The target is a Variovorax protein containing an alkaline proteinase inhibitor/outer membrane lipoprotein Omp19 domain.

Target sequence: MTRSLWRAAACAGALATAMATGPAAAQAGEGLEGDWKARLTIKSGRQFDADLQLQATGGTWRTILQSTGDACIGIPTPMQWRRLDSGDYELHFQGSKALTGCRDNVITFQRIDATTLKGRSDAGVEIVLTRR

Starting minibinder, 83 residues: MEALLELLIELYEATARELVRRADRISLEEADRYKEMFWGYFQGILALVRADPDSPGARRYRALEKRTDRDFVRASRRVIARN

Backbone model:
Amino acid sequence: MTRSLWRAAACAGALATAMATGPAAAQAGEGLEGDWKARLTIKSGRQFDADLQLQATGGTWRTILQSTGDACIGIPTPMQWRRLDSGDYELHFQGSKALTGCRDNVITFQRIDATTLKGRSDAGVEIVLTRR
Amino acid sequence: MEALLELLIELYEATARELVRRADRISLEEADRYKEMFWGYFQGILALVRADPDSPGARRYRALEKRTDRDFVRASRRVIARN
Repeated sequence: MTRSLWRAAACAGALATAMATGPAAAQAGEGLEGDWKARLTIKSGRQFDADLQLQATGGTWRTILQSTGDACIGIPTPMQWRRLDSGDYELHFQGSKALTGCRDNVITFQRIDATTLKGRSDAGVEIVLTRR
Repeated sequence: MEALLELLIELYEATARELVRRADRISLEEADRYKEMFWGYFQGILALVRADPDSPGARRYRALEKRTDRDFVRASRRVIARN
């Protein structure tokens, strides 16, 4: 009962985001709105995947990982994004808004083609985003 | 909605207390189960607080959230350090 109400509230929030059926101007080719797959490659060469869901003014990021025990890894994480004057995109992964004590990351992404962005963290993690 | 919010806050705090209490004697897999529960309650709380940010439960959550989150994050890292 309480879990059903909780799930319904979460679904309503997601539906409202997905139902951004207003004028196409909000989803015009200028922005990153939509669903993306991410492939991350760390310095060791190990790779893992993540899901990214973006709206006009924000989004949600979640890595798909084997168990690590770390409270900050693999949970849905809020994010923001904006287009830079250079034409690149700045993505702000807001770990501190997921849980107090988790850290944020800000990464600049370059558009490679219509469906692909590429970025690199200051820790050397390569991230490739591909539209679903 | 207020009764649901109060229940979620209780579960959220209890989950953090349990991980803190058990951090020295649980597996990484068990810590991940606590993580999924904690995150679920936390997301439910946020949805209800956004819907009614001036409610008594919303004020209670804001008063305790930073400590509770911090305790949970630190406890999860203690599990990692032990394993």

The site is mostly loop, formed by target Q66 to I75 and target K97 to C102. It offers exposed backbone, hydrophobic side chains such as target I75 and L99, and polar ones such as target D70 and T100. The binder meets it with helices 2 and 3.

All structures and binding changes here are computational predictions rather than observations. Each design is made from the best so far, called the reference, and compared with it. Residues belong to the binder unless marked as the target's.

Problem: Does D69->Y with I80->T favour or disfavour binding?

Solution: The pair disfavours predicted binding, so the starting design remains the reference. On helix 3, D69 hydrogen-bonds to target T100, while I80 rests against target G69 and D70. The edited binder cannot be placed reliably, so its contacts are unknown and either edit could be responsible.

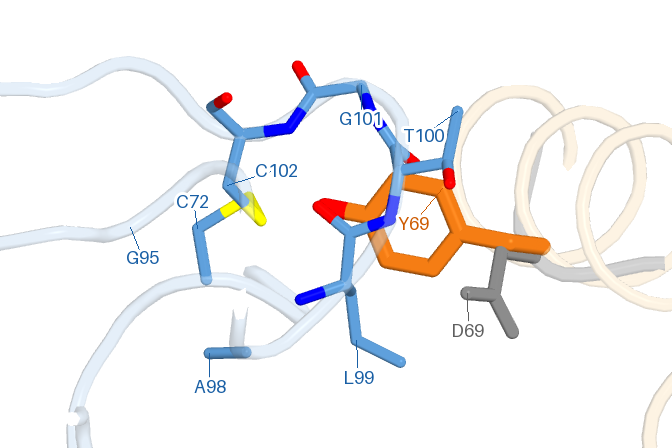
D69->Y overlaid on the reference pose near target L99 and T100, with the old side chain gray, the new one orange and target residues blue. Only one of the repeated predictions is pictured each time, with dashes for its possible hydrogen bonds; the text goes by what most predictions agree on, which may be fewer bonds.

Problem: Can E36->L with V73->I be regarded as beneficial?

Solution: No, it is predicted to be detrimental, and the reference stays. E36 on helix 2 has no lasting target contact, whereas V73 on helix 3 nestles against target C72, L99 and G101. Isoleucine might crowd that spot, but there is no trustworthy pose to check.

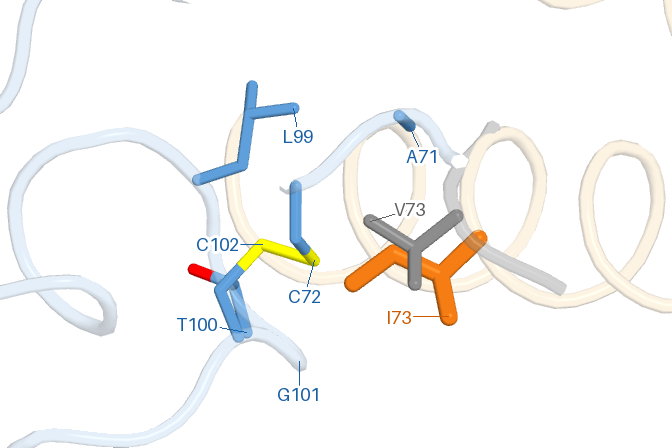
V73->I overlaid on the reference pose beside target C72, L99 and G101.

Problem: Which direction does affinity move with I80->V?

Solution: Sharply upward in the prediction, and this design becomes the reference. Valine keeps the contacts with target G69 and D70 while being a carbon smaller. R77 gains a salt bridge to target D70, although it also nears the like charge of target R103. The smaller side chain plausibly lets helix 3 settle better against the loop.

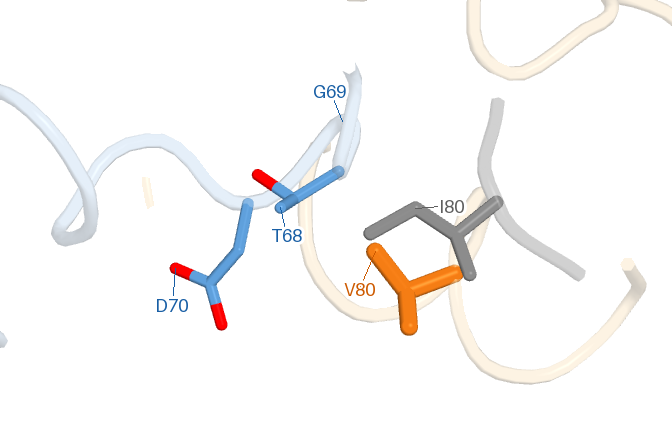
I80->V beside target T68, G69 and D70.

Problem: Is binding favoured or disfavoured by E13->L with D69->E?

Solution: It is favoured in the model, and both edits carry forward. Position 13, on helix 1, makes no sustained target contact either way. In the reference, D69 touches target T100 and hydrogen-bonds to its backbone. The longer glutamate also bonds to that threonine's side chain and touches target L99. Reach probably helps, though E13->L may contribute.

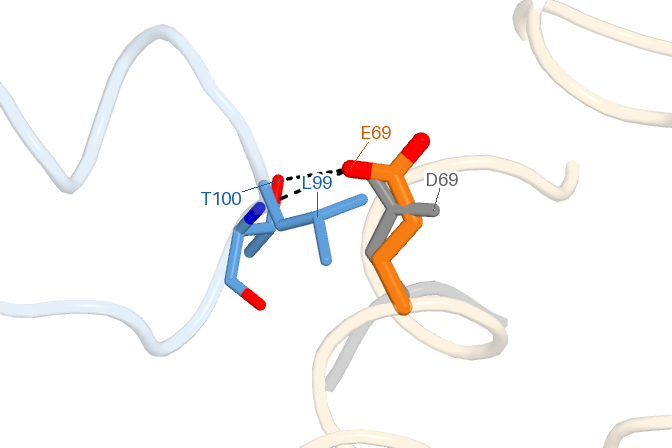
D69->E beside target L99 and T100.

Problem: Is W39->F with E69->D beneficial for engaging the target?

Solution: No, computed binding weakens, and neither edit is kept. W39 on helix 2 covers target I75, P76 and L99, but phenylalanine misses the leucine. Aspartate at 69 still touches target T100 but loses the hydrogen bonds. Both shorter side chains may lack reach.

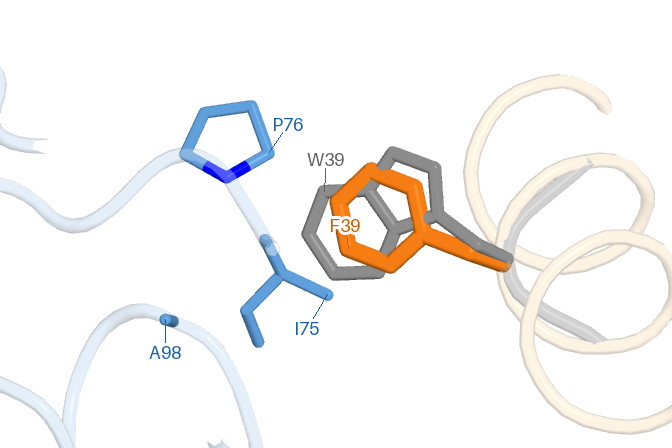
W39->F near target I75, P76 and A98, with the old binder overlaid on the new pose.

Problem: Where does affinity go with E29->Q and W39->A?

Solution: Steeply downward by prediction, so the reference holds. Alanine gives up the tryptophan's contacts, and F42 also parts from target L99. Position 29 on helix 2 loses only a glancing touch with target S67, making lost hydrophobic packing the likelier cause.

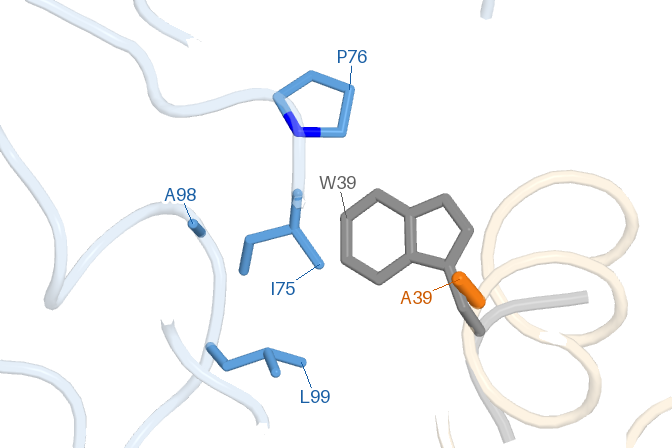
W39->A beside target I75, P76 and L99.

Problem: Does F38->S with W39->Y favour or disfavour binding?

Solution: It strongly disfavours modelled binding and is set aside. In the reference, F38 grazes target L99 and W39 lies against it. Both replacements are more polar, which may suit this greasy patch poorly, but no dependable pose emerges to show how.

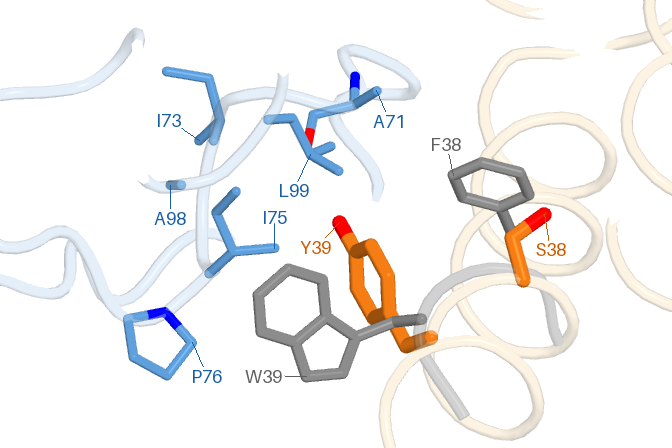
F38->S and W39->Y overlaid on the reference pose near target I75, P76 and L99.

Problem: Can W39->M with F42->K be considered beneficial?

Solution: Yes, predicted binding improves, giving a new reference. Methionine leaves target P76 but still covers target I75 and L99. At 42, packing against target L99 gives way to a light brush along target K97 to L99. L28 gains contact with target S67 and K35 with target I75, while V73 leaves target G101. A flexible hydrophobic side chain may let helix 2 reseat, though the credit cannot be divided between the edits.

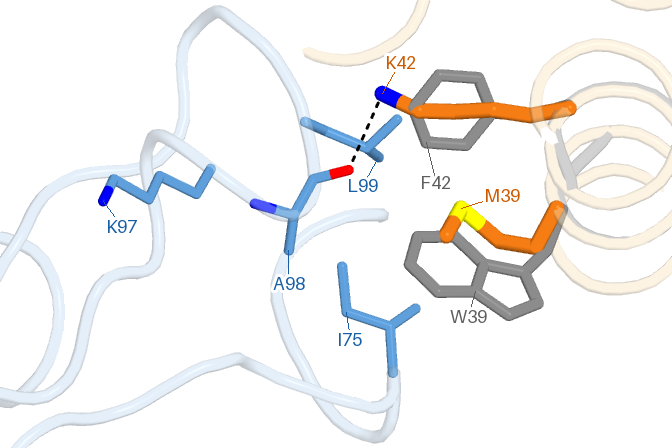
W39->M and F42->K near target I75, K97 and L99, with the old binder overlaid on the new pose.

Problem: Which way does affinity move with A16->G and V80->M?

Solution: Downward in the model, and both are dropped. Methionine only skims target T68 and D70, A31 leaves target G69, and K35 loses its hydrogen bond to the target D70 backbone. Methionine may be too long here. Position 16 has no regular target contact, but glycine could loosen helix 1.

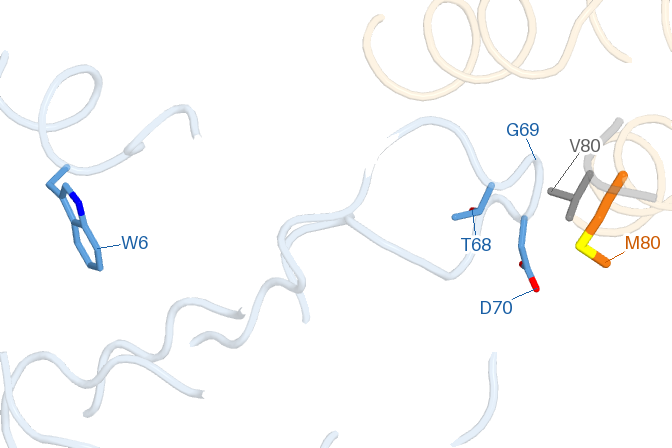
V80->M beside target T68, G69 and D70.

Problem: Do L28->F and M39->E together favour binding?

Solution: They heavily disfavour predicted binding, leaving the reference in place. Phenylalanine at 28, on helix 2, meets target S67 to G69 as leucine does. Glutamate at 39 abandons target I75 and L99, and A31, D32 and K35 also lose contacts. A charge facing that hydrophobic patch is the likelier problem.

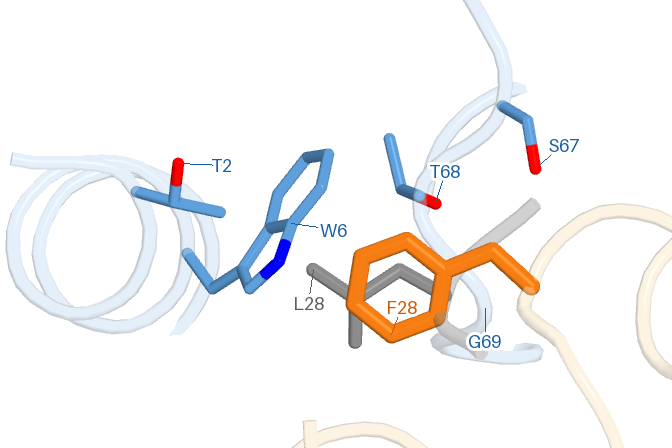
L28->F beside target S67, T68 and G69.

Problem: Is K35->R with K66->R beneficial?

Solution: No, it is inconsequential for computed binding and is not adopted. R35 retains packing against target A71 and I75 and the backbone hydrogen bond to target I73, though not that to target D70. Position 66 on helix 3 still touches target T100. Keeping long, positive side chains seems sufficient.

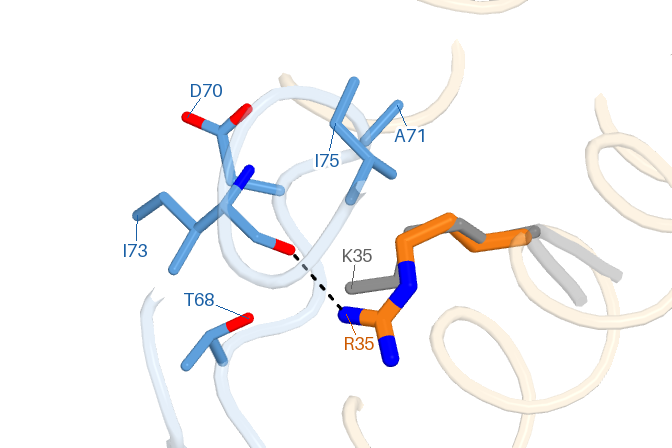
K35->R beside target D70, A71, I73 and I75.

Problem: Which direction does affinity take with R70->Q and R77->W?

Solution: Predicted affinity stays roughly put, and the reference is unchanged. On helix 3, tryptophan replaces the salt bridge to target D70 with a hydrogen bond. Q70 stays against target T100 and adds a backbone-to-backbone bond, while V73 gains target G101 and C102. Gains and losses may cancel.

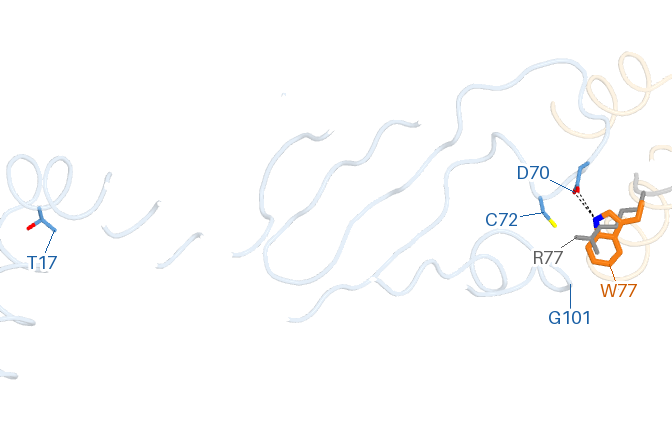
R77->W beside target D70, C72 and G101.

Problem: Does K42->A with E69->R favour or disfavour binding?

Solution: It greatly disfavours binding in the model and is discarded. K42 makes only marginal contact, whereas E69 accepts hydrogen bonds from target T100, a job arginine's side chain cannot do. That is a plausible cause, but this design has no reliable placement to confirm it.

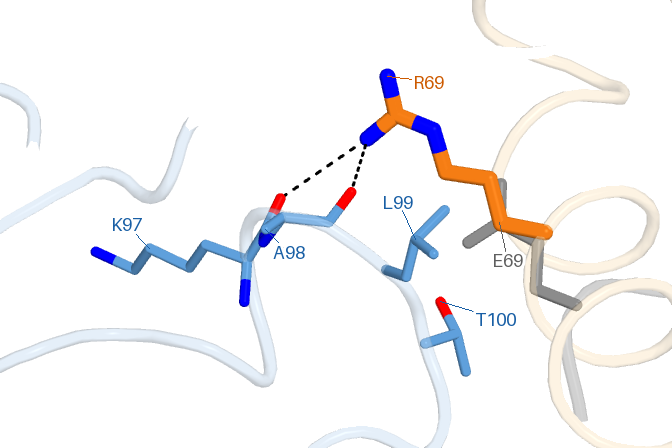
E69->R beside target A98, L99 and T100.

Problem: Can K42->S with V80->S be regarded as beneficial?

Solution: No, it is detrimental to predicted binding, and the reference stands. S42 drifts out of contact. S80 still touches target G69 and D70 and adds a hydrogen bond to the target T68 backbone, yet A31, D32 and K35 each lose contacts along that loop. The new bond apparently cannot repay those losses.

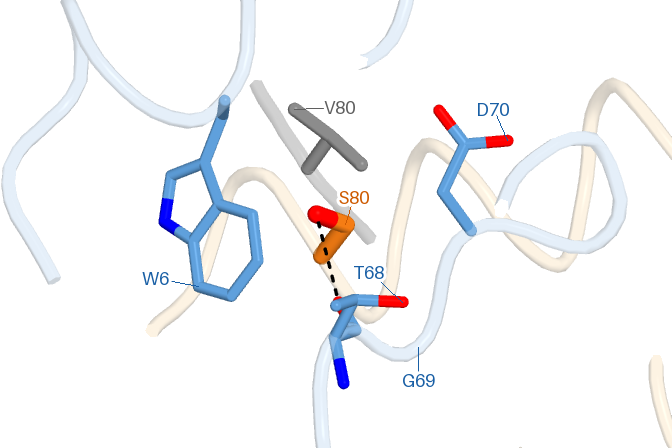
V80->S beside target T68, G69 and D70.

Problem: Where does affinity move with V73->I and R77->D?

Solution: Downward, as computed, so neither edit stays. Isoleucine trades target C72 and L99 for target G101. Aspartate forfeits the salt bridge to target D70 and may repel it. S76 also loses its hold on target D70 and A71, suggesting that helix 3 sits less well.

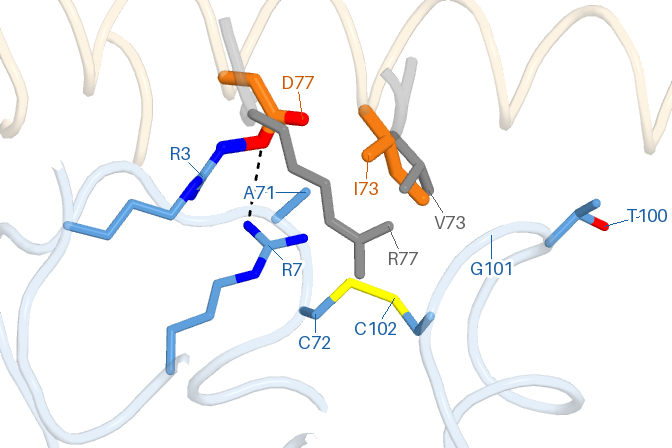
V73->I and R77->D near target A71, C72 and G101.

Problem: Is binding favoured or disfavoured by R70->K with V73->L?

Solution: Neither, by prediction, so the reference remains. Lysine keeps the contact with target T100, and leucine keeps target C72 while exchanging target L99 for G101. Elsewhere, gains such as a K35 hydrogen bond to target T68 may offset losses such as M39 leaving target L99.

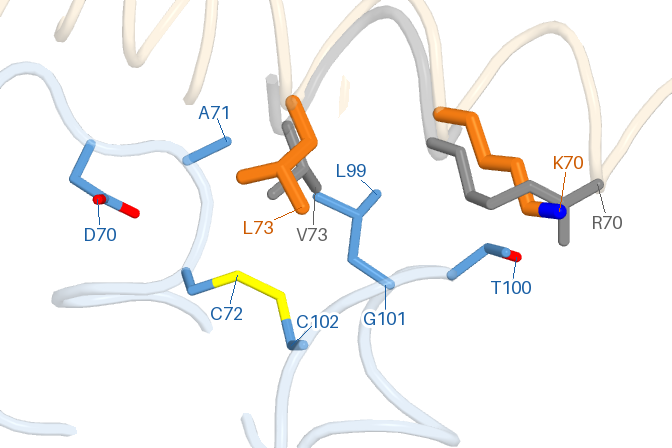
R70->K and V73->L near target C72, T100 and G101.

Problem: Is E69->L beneficial for engaging the target?

Solution: No, it is severely detrimental to predicted binding and is not kept. Leucine still lies against target L99 and T100, but its side chain cannot hydrogen-bond. Helix 2 contacts with target S67 and I75 also shift or vanish. This lone edit suggests that packing at 69 cannot replace glutamate's polar bonds.

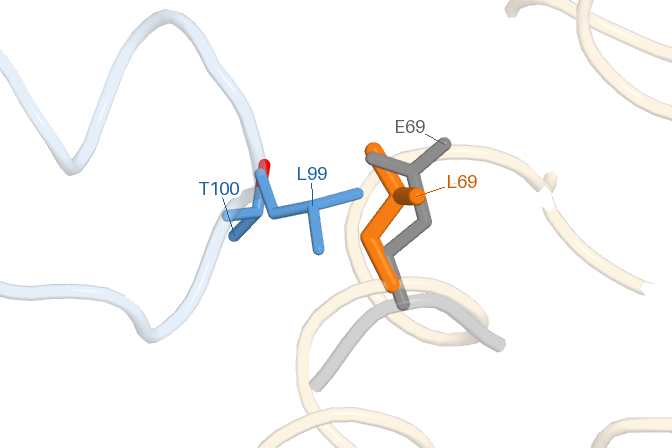
E69->L beside target L99 and T100.

The best design carries E13->L, W39->M, F42->K, D69->E and I80->V. It is predicted to bind far better than the start, with a confidently modelled interface.

Final sequence: MEALLELLIELYLATARELVRRADRISLEEADRYKEMFMGYKQGILALVRADPDSPGARRYRALEKRTERDFVRASRRVVARN

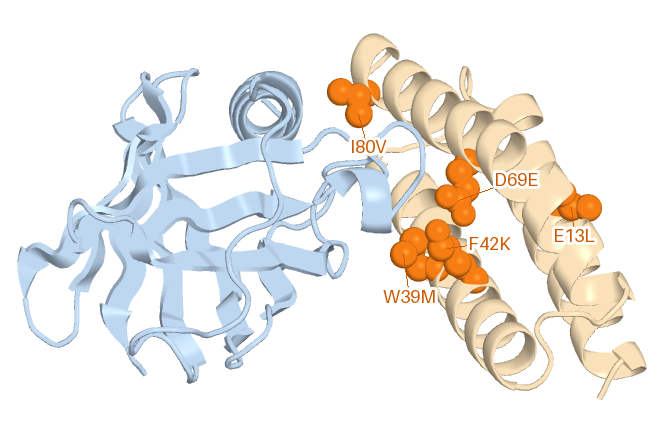
The final complex, with the target pale blue, the binder pale orange and side chains that differ from the start as orange spheres.

The predictions favour a binder that hydrogen-bonds to the target's loops while covering its hydrophobic patch. On helix 2, D32 and K35 bond to the target backbone, with L28 and A31 packed alongside, and arginine appears tolerable at 35. Position 39 is best served by a hydrophobic side chain reaching both target I75 and L99, as methionine does when paired with K42, with F38 next to it.

On helix 3, they favour glutamate at 69 for bonding to target T100, and compact, nonpolar valine at 80 against target G69 and D70. Only these choices are supported by single edits. F72 and S76 hold target A71, valine or leucine at 73 meets target C72, and position 77 suits a side chain that can bond to target D70.

The predictions argue against leucine at 69. With less certainty, because the edits come in pairs, they also discourage arginine or tyrosine there, alanine, glutamate or smaller aromatics at 39, isoleucine at 73, an acid at 77, and long or polar side chains at 80.